Engineer: The target is a PqqD family protein from Victivallales: MTRAGFSAIYRDEKEIGAILFNAETGESYGLNPVAKAIWEGASAGVGREGIFEMLRQRFAGVPESARNDIDELINMLLNKGFLQNVPENNGGI

The starting antibody Fv is: VH: EVQLVESGPALVKPTQTLTLTCSFSGFSLDNGLYSLSWIRQPPGKALEWLALIAHYLGSDYITYSSSLKTRLTISKDTSKSQVVLTMTNMDPVDTATYYCARIKDGKFVSYFAFDLWGRGTLVTVSS VL: QPVLTQPPSASGTPGQRVTISCSGSSSNIGRSLVSWYQQVPGTAPKLLIYGNNKRASGVPDRFSGSKSATSASLAISGLQSEDEADYYCAALDSSDDTEVVFGGGTKLTVL

How does it sit, numbering sequentially along the heavy chain (HC), light chain (LC) and target?

Analyst: Every structure and binding effect here is a computed prediction, not a measurement. HC CDR-H3 makes backbone hydrogen bonds with target Gly30 and Asn32, and sets Phe108 against the target's helices. CDR-H2 covers target Pro33, Val34 and Phe59, while the LC meets the stretch from target Arg11 to Ile19, along with Ser28.

Engineer: What does HC Ser110Asn in CDR-H3 do, together with LC Ser94Thr in CDR-L3?

Analyst: The mutant is predicted to bind worse. In the incumbent, our best design so far, Ser110 pairs backbones with target Gly30, and Ser94 hydrogen-bonds to target Arg11 and Glu13. Either larger side chain might crowd its site, but the mutant has no reliable placement to inspect.

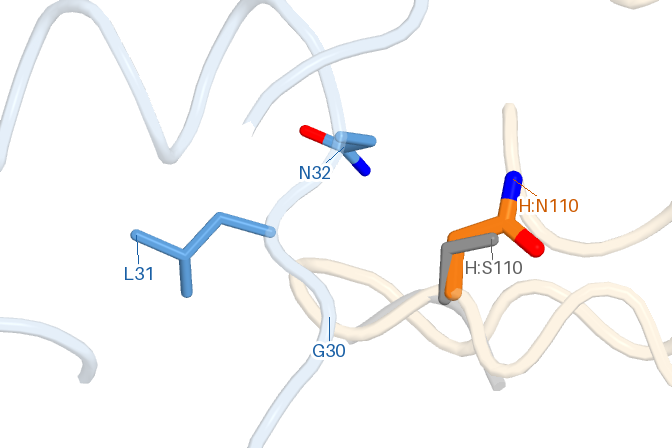
HC Ser110Asn near target Gly30, Leu31 and Asn32, with the old side chain gray, the new orange and the target blue. Dashes in these pictures mark polar contacts in a single prediction; the description keeps to bonds found in a majority of the models.

Engineer: And LC Leu92Gly with Ser94Asp, both in CDR-L3?

Analyst: The modelled interface deteriorates sharply, leaving no dependable pose. Glycine removes the side chain lying against target Glu13, Ile16 and Ile19, and aspartate could repel Glu13.

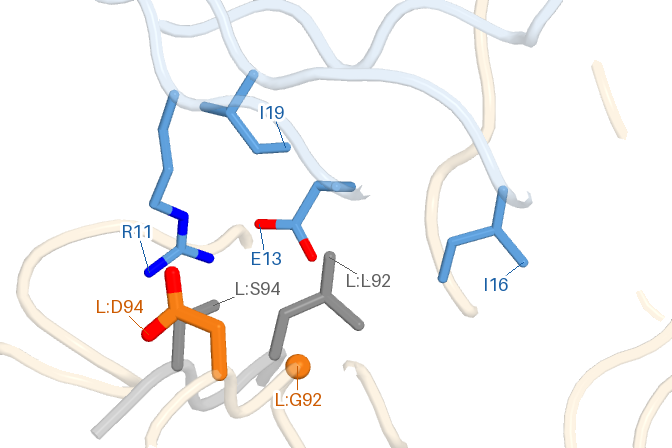
LC Leu92Gly and Ser94Asp with target Arg11, Glu13, Ile16 and Ile19.

Engineer: How about HC Leu57Phe in CDR-H2 with LC Leu33His in CDR-L1?

Analyst: That pair is predicted to be damaging. Leu57 rests on target Val34 and Phe59, and Leu33 on target Ser28. Rings may fit less well, though the mutant's position is too uncertain to tell.

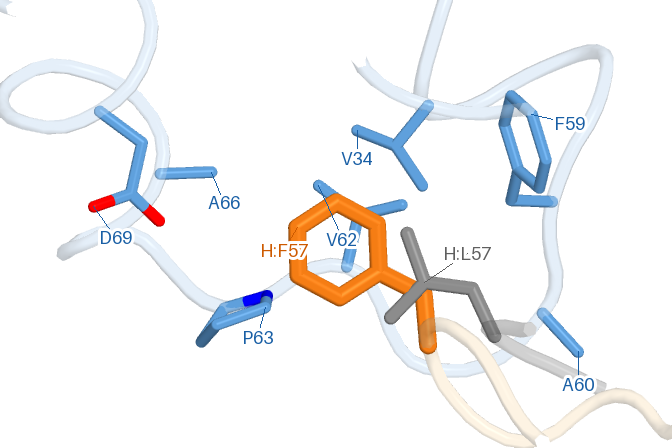
HC Leu57Phe near target Val34, Phe59 and Ala60.

Engineer: What about LC Ser32Gly in CDR-L1 with Ser94Leu?

Analyst: Predicted binding is worse. Position 32 only grazes the target either way. Leu94 touches target Glu13 but cannot make serine's side-chain hydrogen bonds, a plausible cost. The salt bridge from LC Asp97 to target Lys14 also disappears.

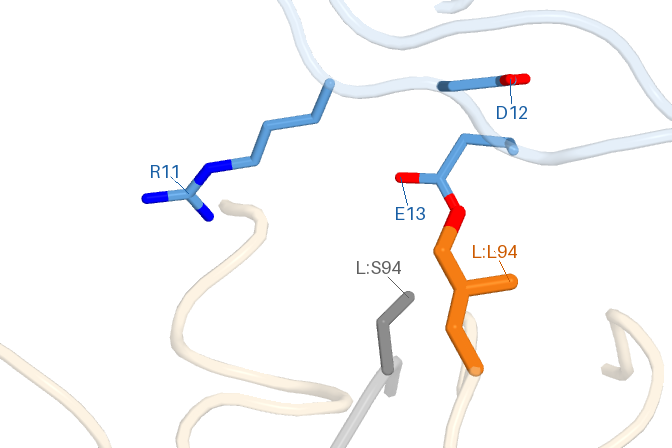
LC Ser94Leu beside target Arg11, Asp12 and Glu13.

Engineer: Take HC Leu57Gly with HC Lys107Arg in CDR-H3.

Analyst: The modelled interface deteriorates. Arginine retains lysine's salt bridges to target Asp69 and Glu72. Glycine merely brushes target Val34 and Phe59 and loses the backbone bond to Ala60, making it the likelier cause.

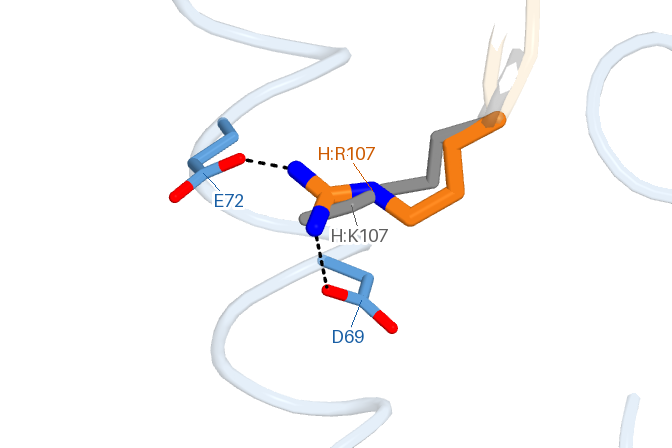
HC Lys107Arg with target Asp69 and Glu72.

Engineer: What if HC Tyr56Leu accompanies its neighbor Leu57Phe?

Analyst: This mutant is predicted to bind worse. Leu56 keeps target Pro33 and Val34 but loses Asn32. Phe57 reaches out to target Val62 and Pro63, yet gives up the Ala60 backbone bond, so extra reach apparently does not compensate.

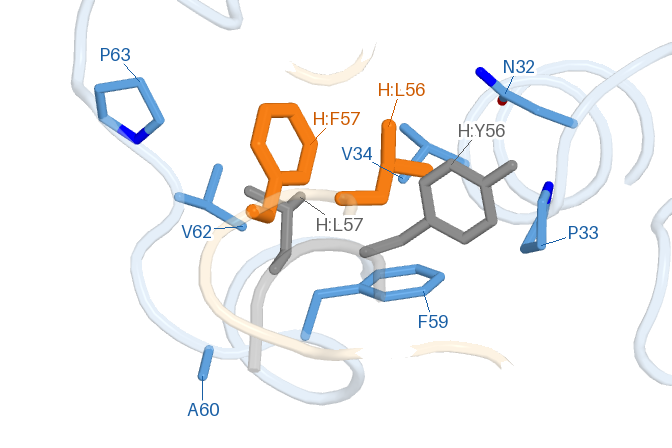
HC Tyr56Leu and Leu57Phe with target Asn32, Pro33, Val34, Phe59 and Val62.

Engineer: How does HC Lys104Glu in CDR-H3 fare with LC Arg31Ile in CDR-L1?

Analyst: The modelled interface improves, and both mutations enter the incumbent. Arg31 held a positive charge close to target Arg11. Isoleucine removes that repulsion, nestles against Arg11 and target Phe21, and gains a backbone hydrogen bond to Ser28. LC Ser26 also bonds to Arg11. Position 104 has no persistent contact before or after, so Ile31 is the easier explanation, though its effect is not isolated.

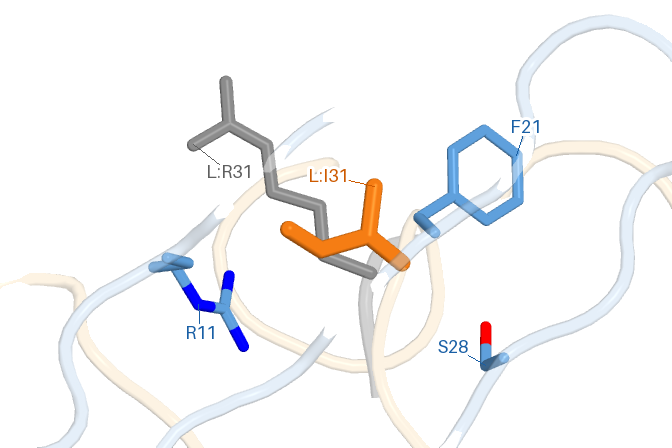
LC Arg31Ile with target Arg11, Phe21 and Ser28.

Engineer: And HC Phe108Val with LC Thr98Trp in CDR-L3?

Analyst: They are predicted to be highly damaging, and no trustworthy pose emerges. Valine probably underfills phenylalanine's site among target Ala35, Asp69 and Leu73, while tryptophan replaces a small hydroxyl-bearing residue bonded to target Glu13.

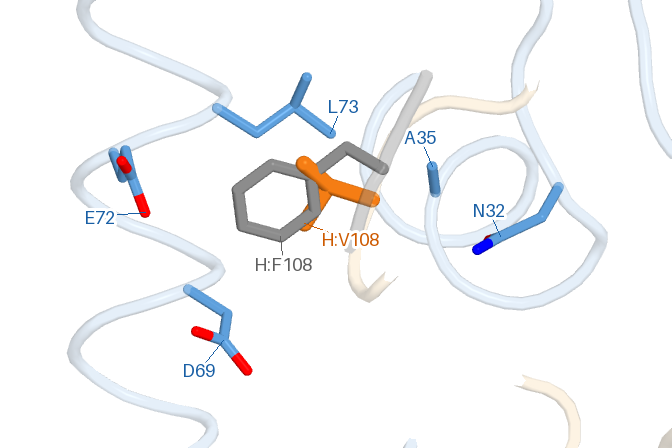
HC Phe108Val among target Asn32, Ala35, Asp69, Glu72 and Leu73.

Engineer: What about HC Tyr34Asn in CDR-H1 with HC Gly106Glu in CDR-H3?

Analyst: The pair is predicted to be advantageous and is carried forward. Neither new residue holds the target, and Gly106 only skimmed target Asn32, so direct contacts do not explain it. HC Asp105 now hydrogen-bonds to Asn32 and Phe108 reaches target Ile38, perhaps because CDR-H3 settles differently, although HC Val109 leaves target Met76.

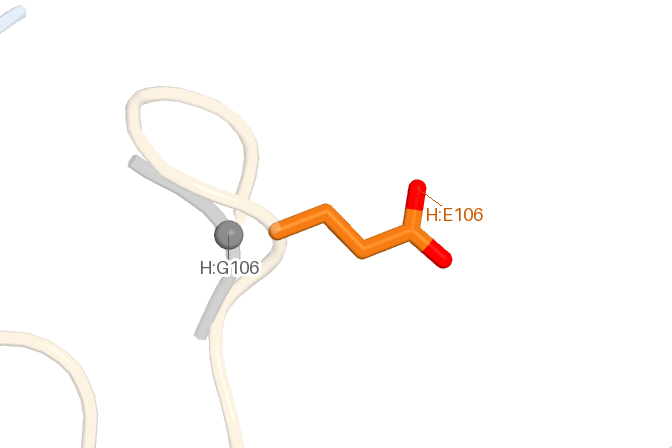
HC Gly106Glu, with no target residue near enough to draw.

Engineer: What happens with LC Ser32Pro and Leu92Arg?

Analyst: Predicted binding is much worse, even though Pro32 gains a backbone bond to target Ser28 and Arg92 a salt bridge to target Glu13. HC Asp105, Phe108 and Phe112 lose target Asn32, Ile38 and Ile19, respectively. The local gains may come at the expense of CDR-H3's fit.

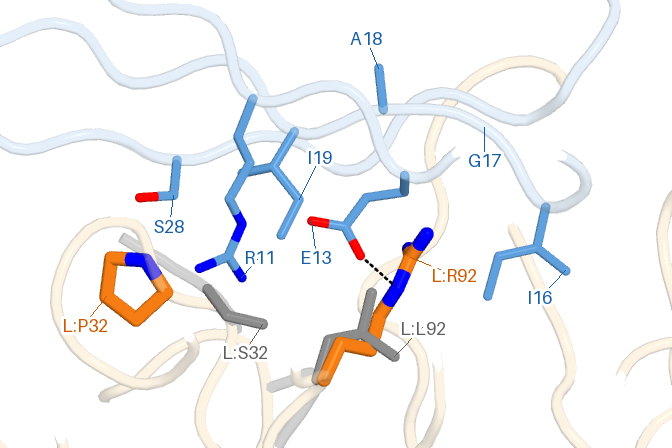
LC Ser32Pro and Leu92Arg with target Glu13, Ile16, Ile19 and Ser28.

Engineer: How about HC Tyr61Ser in CDR-H2 with LC Leu33Ala?

Analyst: The modelled interface deteriorates. Serine bonds to the backbone of target Glu15 but gives up the ring's contact with Glu15 and Pro33, and alanine hardly reaches target Ser28. CDR-H3 also loses its hydrogen bonds to target Asn32, suggesting that one or both larger residues help seat it.

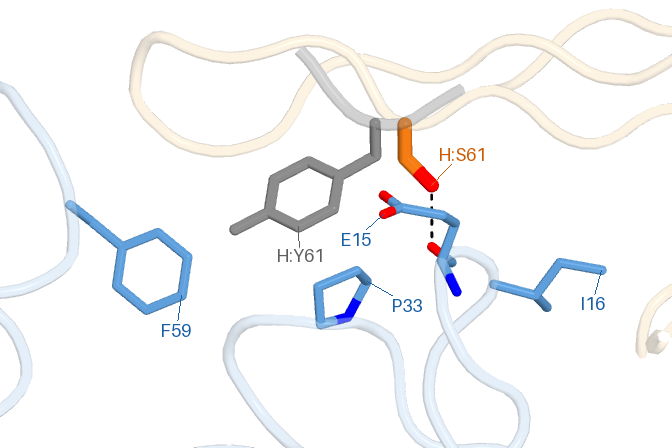
HC Tyr61Ser near target Glu15, Ile16 and Pro33.

Engineer: Consider HC Leu57Ser with LC Thr98Tyr.

Analyst: The mutant is predicted to bind far worse. Ser57 keeps target Phe59 and the Ala60 bond but loses Val34. Tyr98 bonds to the backbone of target Asp12, abandoning the Glu13 bond and Ile16 contact. Lost hydrophobic contact on either chain could be responsible.

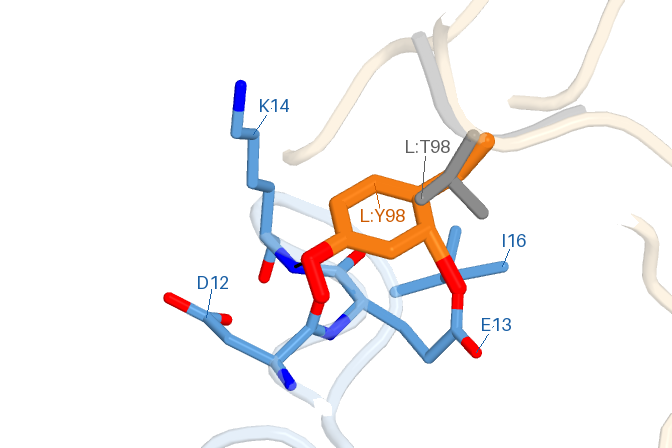
LC Thr98Tyr with target Asp12, Glu13, Lys14 and Ile16.

Engineer: And HC Ser110Gly with LC Asp97Gly in CDR-L3?

Analyst: These are predicted to be damaging. The backbone bond to target Gly30 survives, and position 97 has no lasting contact either way. HC Asp105 and Phe108 lose target Asn32 and Ile38, possibly because glycine loosens the loop.

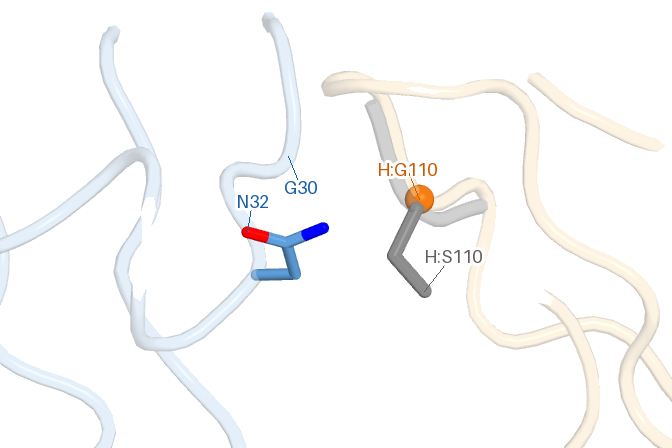
HC Ser110Gly beside target Gly30 and Asn32.

Engineer: What about HC Leu57Thr with LC Leu33Arg?

Analyst: The modelled interface deteriorates greatly. Threonine keeps the bond to target Ala60 but loses Val34 and Phe59. Arg33 bonds to the backbone of target Ser28 and touches Tyr29, which evidently is not enough to rescue the pair.

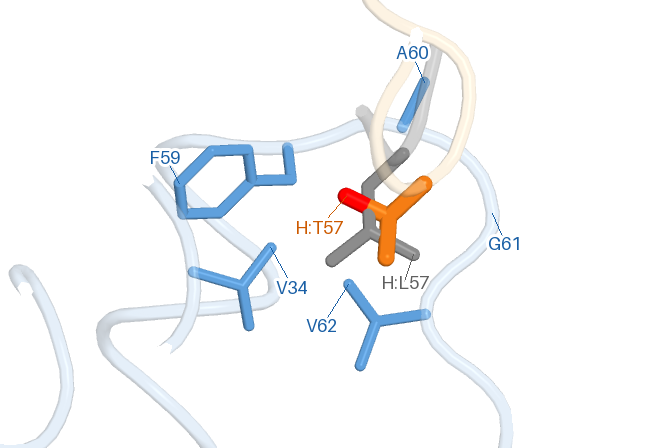
HC Leu57Thr near target Val34, Phe59 and Ala60.

Engineer: How does HC Leu57Pro do with LC Leu92Tyr?

Analyst: Binding is predicted to be much worse. Proline, which has no backbone NH, loses the bond to target Ala60 and leaves Val34 and Phe59. Tyr92 retains target Ile16 but not Glu13.

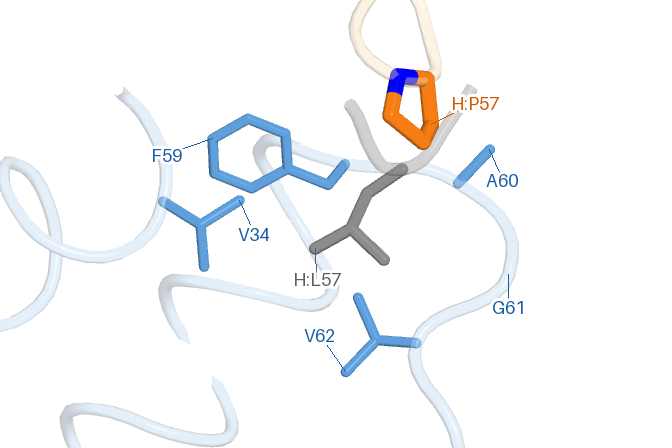
HC Leu57Pro with target Val34, Phe59 and Ala60.

Engineer: What if HC Leu57Gly is paired with LC Thr98Ile?

Analyst: That is predicted to be very damaging. Gly57 keeps the bond to target Ala60 this time, but has no side chain for Val34 and Phe59. Ile98 still lies against target Glu13 and Ile16, without the hydroxyl that bonded to Glu13.

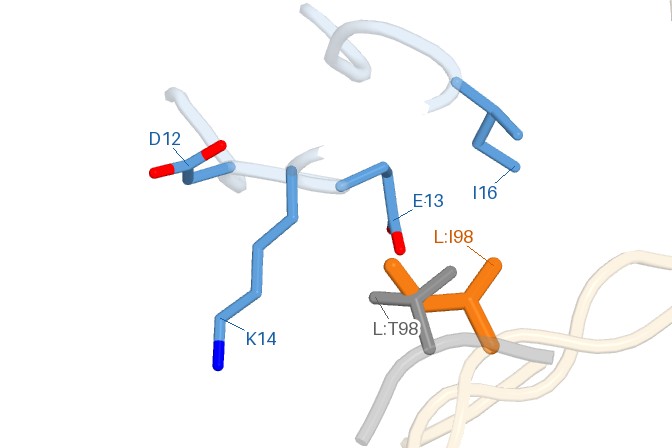
LC Thr98Ile beside target Glu13 and Ile16.

Engineer: And HC Tyr56Glu with Leu57Asp?

Analyst: The modelled interface deteriorates steeply. Glu56 loses target Asn32 and Pro33, while Asp57 holds Ala60 but loses Val34 and Phe59. Carboxylates are costly to strip of water and probably suit this nonpolar patch poorly.

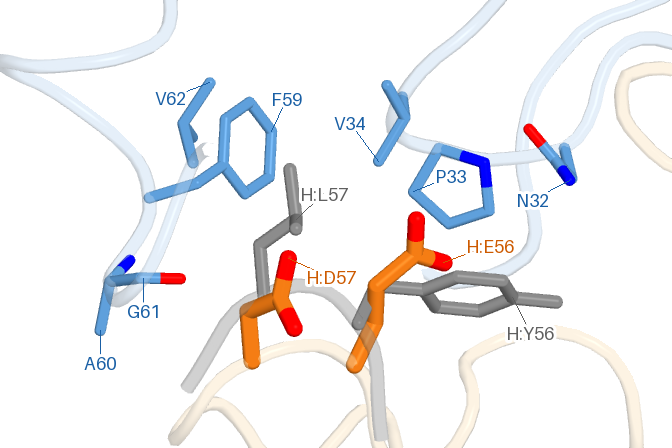
HC Tyr56Glu and Leu57Asp with target Asn32, Pro33, Val34 and Phe59.

Engineer: What about LC Ile31Lys with Leu33Phe?

Analyst: This mutant is predicted to bind far worse. Lysine keeps target Phe21 and the Ser28 bond and reaches Ile9, but loses Ile19 and puts positive charge back beside Arg11. Phe33 adds target Tyr29. Repulsion would fit the earlier result at position 31, although phenylalanine may contribute.

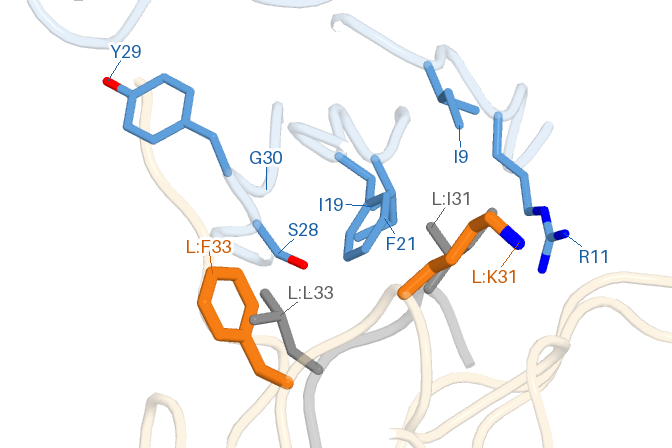
LC Ile31Lys and Leu33Phe with target Arg11, Ile19, Phe21, Ser28 and Tyr29.

Engineer: Which design comes out best overall?

Analyst: The incumbent carrying HC Tyr34Asn, Lys104Glu and Gly106Glu with LC Arg31Ile. It is predicted to bind far better than the start, with a confidently modelled interface: VH: EVQLVESGPALVKPTQTLTLTCSFSGFSLDNGLNSLSWIRQPPGKALEWLALIAHYLGSDYITYSSSLKTRLTISKDTSKSQVVLTMTNMDPVDTATYYCARIEDEKFVSYFAFDLWGRGTLVTVSS VL: QPVLTQPPSASGTPGQRVTISCSGSSSNIGISLVSWYQQVPGTAPKLLIYGNNKRASGVPDRFSGSKSATSASLAISGLQSEDEADYYCAALDSSDDTEVVFGGGTKLTVL

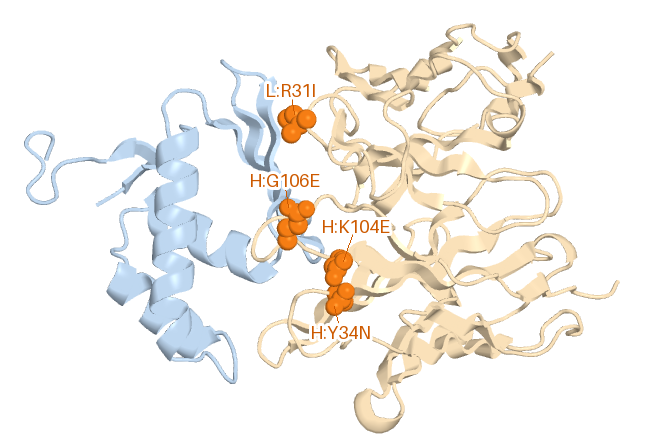
The final complex, with the target pale blue, the binder pale orange and side chains that differ from the start as orange spheres.

Engineer: What does this target want from a binder?

Analyst: The mutations all came in pairs, so single-position preferences are inferences. The predictions favor a CDR-H3 that hydrogen-bonds to target Gly30 and Asn32, with serine at HC 110, a large hydrophobic ring at HC 108 against target Ala35, Ile38 and Leu73, and positive charge at HC 107 for target Asp69 and Glu72. They favor tyrosines at HC 56 and 61 around target Pro33, and leucine at HC 57 on target Val34 and Phe59.

On the LC, they favor uncharged aliphatic residues at 31, 33 and 92, and small hydroxyl side chains at 94 and 98 for target Glu13. They argue against positive charge beside target Arg11, small or polar residues on the Val34 and Phe59 patch, and trading an established hydrophobic contact for a new hydrogen bond or salt bridge.